# Reshaping a nanobody against a phenylalanine--tRNA ligase beta subunit

How can a nanobody cover greasy strands on a protein while satisfying the acidic side chains and backbone polar groups around them? That is the problem at this site on the phenylalanine--tRNA ligase beta subunit from Lactobacillaceae. Every structure here is computed, and every verdict on binding comes from a prediction about the interface, not a measurement.

Target: MLITCYNPTELGDILLVVLAADVSEQKISQKNNIIQFSDSVSGQPIGYNILHASELLPNLTGNGRIQLNNEQLQCLNAALQQAGFNTEVKFDQRPRFVVGLIEKLEDHPNSNHLHVAQVQVEDQHKLQIVCGAPNVAAGQIVVVAEPGAMMPNGEIIWPGELRGVASAGMICSARELGLPNAPQKRGILVLPADEYQPGTPFDLAKHQAVK

Starting nanobody: EVQLVESGGGLVQPGGSLRLSCAASGRTANSKDMAWFRQAPGQEREFVAGIIYSSGSKLYADSVRGRFTNSRDNSKNTLYLQMNSLRAEDTAVYYCAAMKGEYPFKGIPPDSFAYWGQGTLVTVSS

Backbone model:
């Protein structure tokens, strides 16, 4: 897993590098301009902060989640090696926002406003997702944030539970996706079935740019 | 909009203990990642300990791991730092700081923190 985030307006000139989910206690090690976060129990690296990141990575720009190019990744790995960290960071180009089909929808056993959705995504895989949106219904084409997706507000989606029921993602609203002209009303984004195919990537950057 | 006030500093002998408090107030103060920093004379501010709001995950600098414990009381909106086995090199002004937003792994560089307290002095001397 690789999630990279650069938002200098909000965070300063720092690249955030996420390799894994949070752990109960983290160990911190700083060498040069690099801060490593690791699991204090396993010793595995879970992330980095890269200070003065624009001086290290060429042409670094962004306002949130970014995708590094090959040159930027090579510069990052060279800096990690030069600082004495023994970790090589590799691309993860797996889409984290995908078009999904709600195949089944049931009432949540422990809530009168939540539903348990069975959602078809890439490669015919099925995800169970707990959803509280008032407009959710079986047969809808939706945008799914899978585990490891970074939302526009910086939050990363992880597997979890809602009131004792497992949820392996989020069914997104237009507002949560940061889309232009998003409705103010609470509700998930329902996509036209003749324009979107379940199991395909949802290009978030392209949709955020549409006027 | 977040205000932070540290307390609990003082003079203590090597091997002793102190408990620092940071009272947080203002809009959304109880939804922020928070940390302790310290600054000794002639030194830059350095990270000491942090708590990630969303996960409850705790972070410690290597120099204090095993000796310091941070915790948060959400009912009082207060961050604590229990400092045990104090050493002369722990002498510093201790600052409480809070972040803006929900970005992961943000907590070590001072520039990533939007809100700061005035500091409380800890002196460890025999």

Numbering runs sequentially along each chain rather than by an antibody scheme. All swaps are in the nanobody, and each mutant is compared with the parent sequence, the best design so far.

## I108V

Q: What does I108V do in CDR3?

A: Predicted binding is improved, and the swap is kept. Ile108 lies against the target's Ile28, Ile35 and Phe37. Valine, a carbon shorter, retains both isoleucines but leaves Phe37, and the binder's Arg65 loses its salt bridge to target Glu25. These losses do not explain the gain.

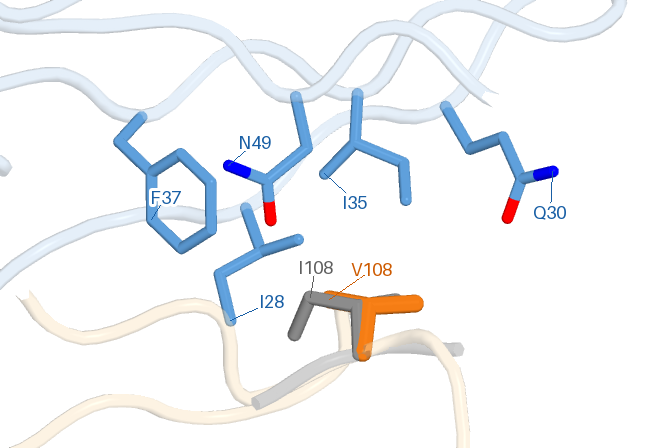
I108V beside Ile28, Ile35 and Phe37, with the old side chain gray, the new one orange and target residues blue. These views use one predicted model apiece and draw its polar contacts as dashes; the text counts only contacts that most of the models share.

## E102R

Q: What follows from the CDR3 charge reversal E102R?

A: Predicted binding is sharply reduced. Glu102 rests against the target's Asn153, near the acidic Glu155, so arginine looks chemically reasonable. Yet the mutant cannot be placed reliably, leaving no contacts to explain the drop.

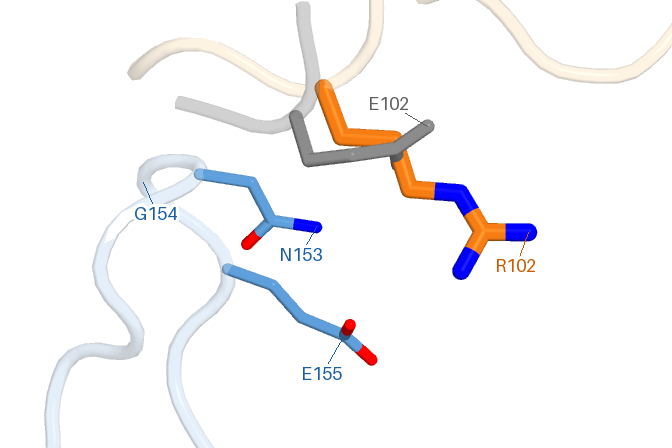
E102R, laid onto the parent's pose, near target Asn153, Gly154 and Glu155.

## P109L

Q: How does P109L fare in CDR3?

A: It reduces predicted binding. Pro109 meets the target's Ile14, Ile35 and Leu51. Leucine misses Ile14, and the binder's Pro104 parts from target Val18. Both side chains are hydrophobic, so proline's compact, backbone-restraining ring may be what matters.

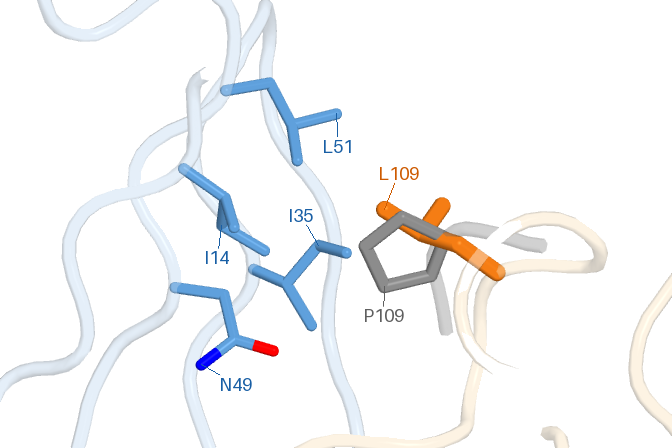
P109L among target Ile14, Ile35, Asn49 and Leu51.

## I52L+F105G

Q: What happens with I52L in CDR2 and F105G in CDR3?

A: Predicted binding is greatly reduced. In the parent sequence, Ile52 only grazes the target's Asp22 and Gln26, while Phe105 leans on target Phe37. The mutant has no dependable placement, and this pairing alone cannot separate the swaps.

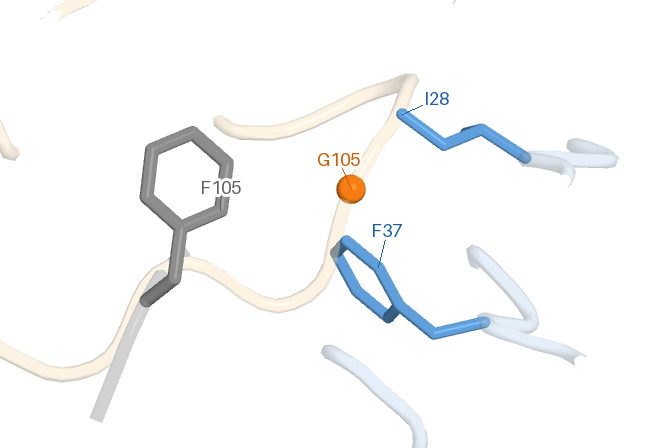
F105G from I52L+F105G, laid onto the parent's pose, with target Ile28 and Phe37.

## F105G

Q: And F105G by itself?

A: Again, predicted binding is greatly reduced. The model finds no convincing complex, so I52L is not needed for the drop. Glycine removes the ring that meets target Phe37 and may also loosen the loop.

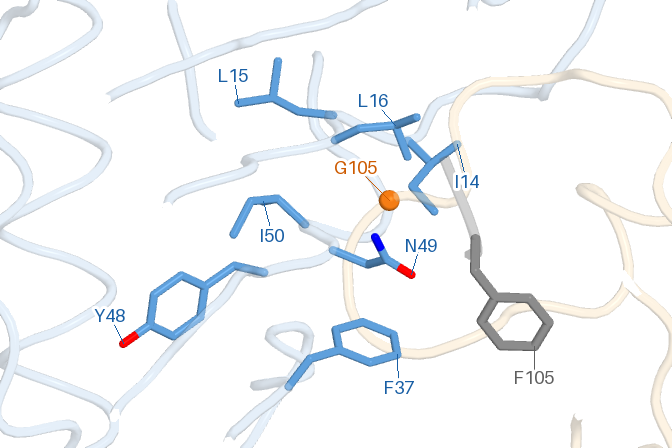
F105G, laid onto the parent's pose, with target Leu16, Phe37 and Asn49.

## F105W

Q: What about a larger ring, F105W?

A: This too leaves predicted binding far reduced. Tryptophan could in principle replace phenylalanine against target Phe37, but no trustworthy arrangement emerges. The position may require a particular size and shape as well as aromatic character.

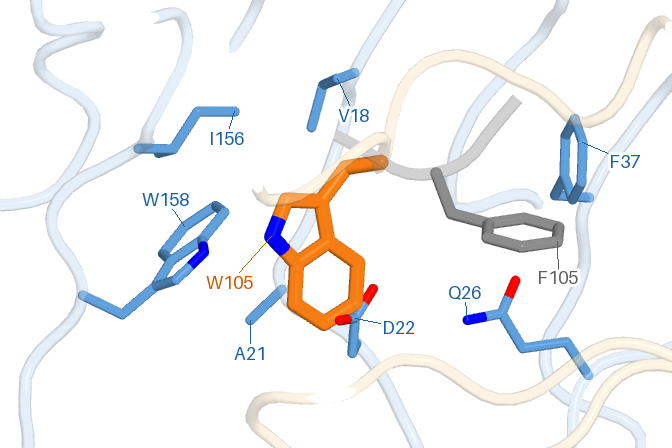
F105W, laid onto the parent's pose, with target Val18, Gln26 and Phe37.

## G101S+E102R+K106A

Q: How does CDR3 respond to G101S+E102R+K106A?

A: Predicted binding is improved, and all three swaps enter the parent sequence. Arg102 trades glutamate's contact with target Asn153 for a salt bridge to Glu155. Ser101 brushes target Glu10 and Leu11, where glycine made no steady contact. Ala106 retains lysine's contacts with target Leu11 and Leu16 without bringing a charge to them. Elsewhere, the binder's Arg65 regains target Glu25.

Since E102R alone does badly, arginine apparently depends on its neighbours, perhaps through loop shape or removal of the nearby positive charge. No single swap can take the credit.

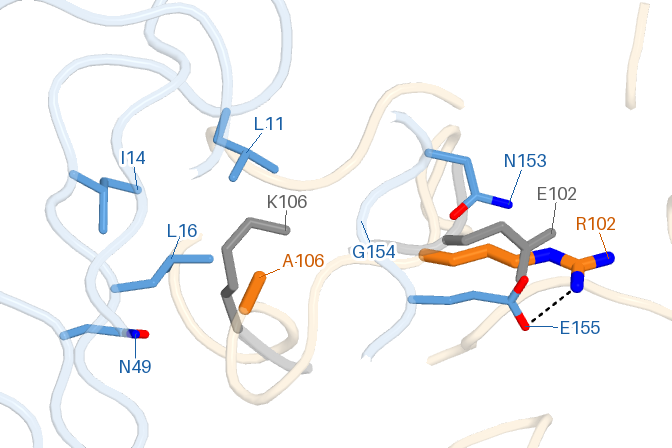
E102R and K106A with target Leu11, Leu16, Asn153 and Glu155.

## T28N+R102S+F105S

Q: What comes of T28N in CDR1 with R102S and F105S in CDR3?

A: A large reduction in predicted binding follows. The binder's Thr28 has no steady contact, but Arg102 pairs with target Glu155, and Phe105 now reaches target Val18, Asp22, Gln26, Phe37 and Ile46. Serines supply neither charge nor hydrophobic bulk, a plausible cause, though the mutant's position is too uncertain to inspect.

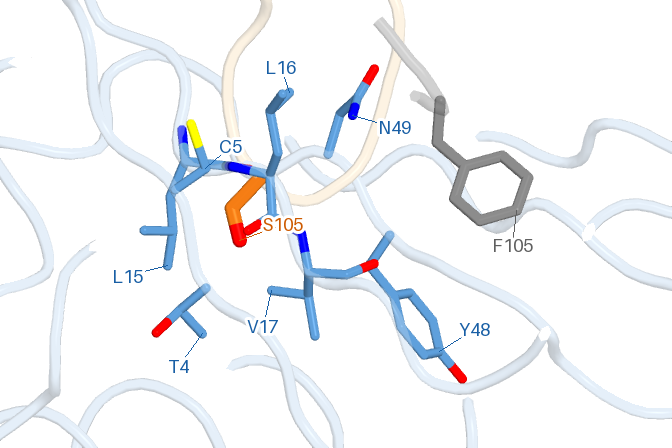
F105S from T28N+R102S+F105S, laid onto the parent's pose, with target Leu16, Val17 and Asn49.

## S57V+P104D+S112G

Q: What is the effect of S57V in CDR2 with P104D and S112G in CDR3?

A: Predicted binding is steeply reduced, and no reliable complex emerges. Ser57 hydrogen-bonds to target Asp22 and the backbone of Val23 and Ser24, which valine's side chain cannot do. Pro104 sits against target Met150 and Ile156, unwelcoming neighbours for aspartate. Ser112 only skims target Leu11 and Ile14. Any of the swaps could contribute.

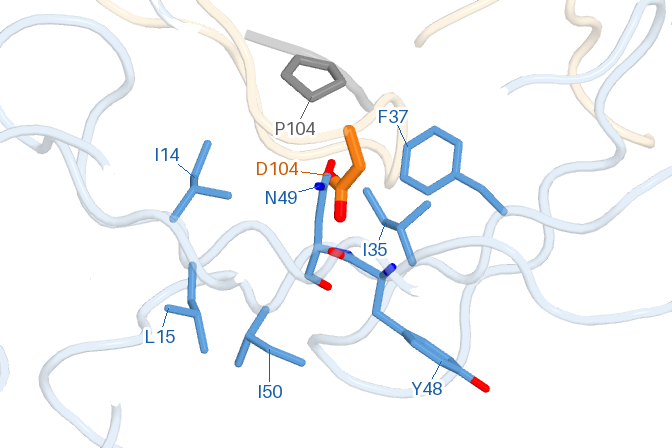
P104D from S57V+P104D+S112G, laid onto the parent's pose, with target Ile35, Phe37 and Asn49.

## I52L+P109L

Q: How do I52L and P109L behave together?

A: They reduce predicted binding. Leu52 stays as marginal as isoleucine. Leu109 keeps target Ile14 and Leu51 but gives up Ile35 and Asn49, while the binder's Tyr103 loses packing against target Asn7, Gly64 and Met150. This resembles P109L alone, suggesting that proline helps seat the wider loop.

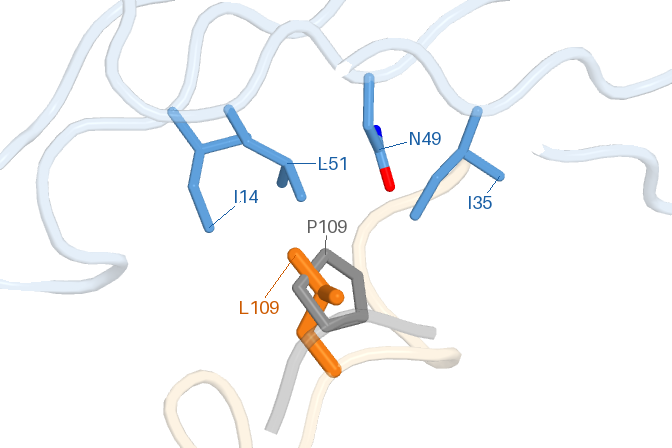
P109L from I52L+P109L, with target Ile14, Ile35, Asn49 and Leu51.

## D111N+S112V

Q: What does D111N+S112V do further along CDR3?

A: The pair improves predicted binding and is carried forward. Asp111 and Ser112 both hover at the target's surface around Leu11. Now Asn111 hydrogen-bonds to that leucine's backbone, and Val112 nestles against the same residue. An amide can donate a hydrogen bond where a carboxylate cannot, and it removes a negative charge near target Glu10.

The binder's framework also gains backbone hydrogen bonds from Tyr60 to target Gln26 and Ile28, although the Arg65 salt bridge to target Glu25 disappears. Each swap's share is unknown.

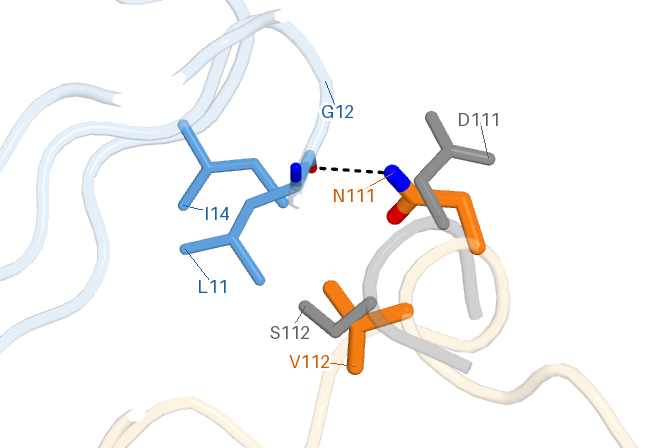
D111N and S112V beside target Leu11, Gly12 and Ile14.

## I52L

Q: What does I52L do alone?

A: Predicted binding is essentially unchanged, so the parent sequence stays. Either isomer only grazes target Asp22 and Gln26, and a new contact between the binder's Ser57 and target Ser24 brings no clear benefit.

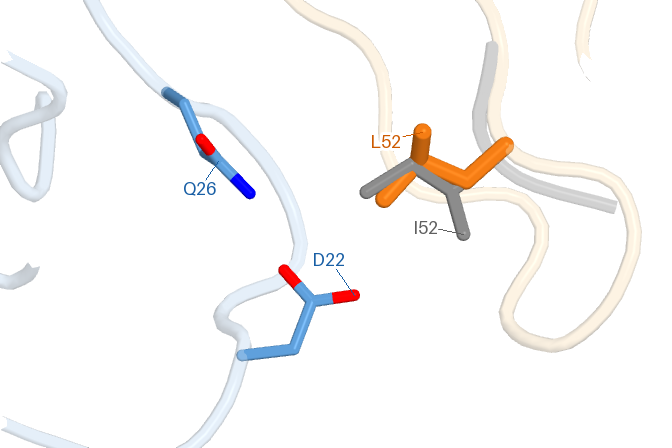
I52L near target Asp22 and Gln26.

## F105G

Q: How does F105G fare in the current parent sequence?

A: Predicted binding is heavily reduced. Phe105 fits against target Val18, Phe37 and Ile46, and its backbone hydrogen-bonds to Asn49. Glycine merely brushes target Leu16 and Val18. The nanobody shifts, and its Tyr60 and Asp62 lose backbone bonds to the target's Gln26 to Ile28 strand, suggesting that the ring helps position the whole binder.

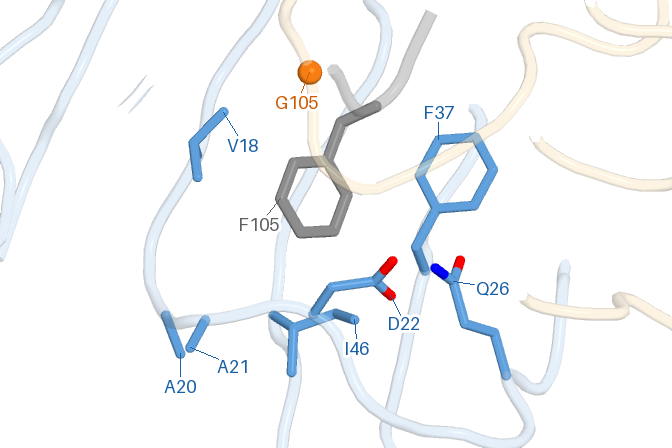
F105G with target Val18, Phe37 and Ile46.

## F105G+A114G

Q: What if CDR3 carries F105G+A114G?

A: Predicted binding is reduced, though less severely than with F105G alone. Gly105 keeps only a faint contact with target Val18, while the binder's Ser57 gains a hydrogen bond to target Gln26. Neither alanine nor glycine at 114 steadily touches the target, so the milder drop has no clear explanation.

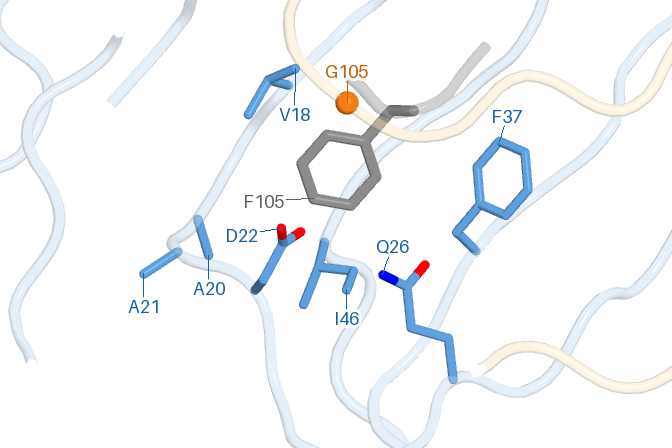
F105G from F105G+A114G, with target Val18, Phe37 and Ile46.

## I52L+Y53R+F105G

Q: What results from I52L and Y53R in CDR2 alongside F105G?

A: The combination reduces predicted binding. Leu52 remains peripheral, and Arg53 just reaches target Glu155, where tyrosine had no steady contact. Gly105 again abandons target Phe37 and Ile46. The binder's Arg65 recovers its salt bridge, but its Tyr60 and Asp62 lose their backbone bonds to target Ile28. The new polar contacts seem insufficient to replace the ring.

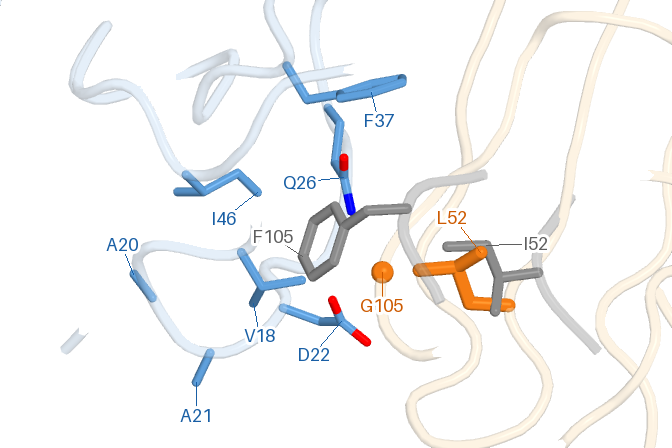
F105G and I52L with target Val18, Asp22, Gln26, Phe37 and Ile46.

## The design carrying G101S+E102R+K106A+I108V+D111N+S112V

This is the best design overall, with a confidently modelled interface and predicted binding greatly improved over the start.

Final nanobody: EVQLVESGGGLVQPGGSLRLSCAASGRTANSKDMAWFRQAPGQEREFVAGIIYSSGSKLYADSVRGRFTNSRDNSKNTLYLQMNSLRAEDTAVYYCAAMKSRYPFAGVPPNVFAYWGQGTLVTVSS

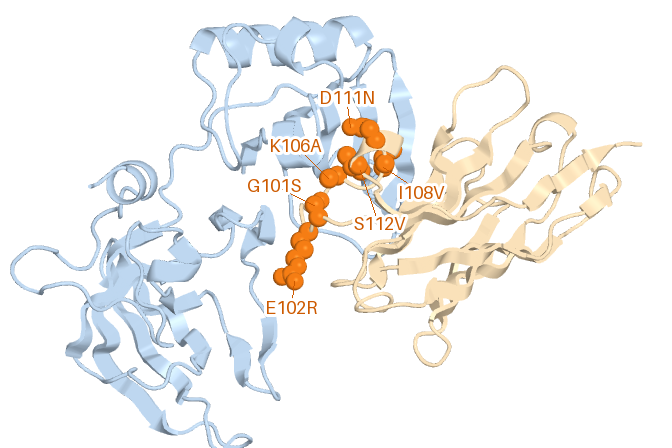
The whole final complex, with the target pale blue, the binder pale orange and side chains that differ from the start as orange spheres.

## What this target wants

The predictions favor a hydrophobic CDR3 of closely fitted shape. Binder Phe105 belongs against target Val18, Phe37 and Ile46, with compact Val108 and Pro109 covering the patch around target Ile35. Binder Pro104 meets target Met150 and Ile156, and Tyr103, never varied, spreads across target Leu11 and Leu16 and hydrogen-bonds to Asn7.

At the edge, they favor binder Arg102 facing target Glu155 when accompanied by Ser101 and Ala106, and neutral Asn111 with hydrophobic Val112 at target Leu11. Binder Ser55 and Ser57 offer hydroxyls to target Asp22, while Lys58, Tyr60 and Asp62 pair through their backbones with the target's Ser24 to Ile28 stretch. Binder position 52 accepts isoleucine or leucine, and the Arg65 salt bridge appears dispensable.

The predictions argue against glycine or tryptophan at binder position 105, leucine at 109, and arginine at 102 without its accompanying swaps. Serine at 105 and aspartate at 104 also look risky, though each appears only alongside other changes.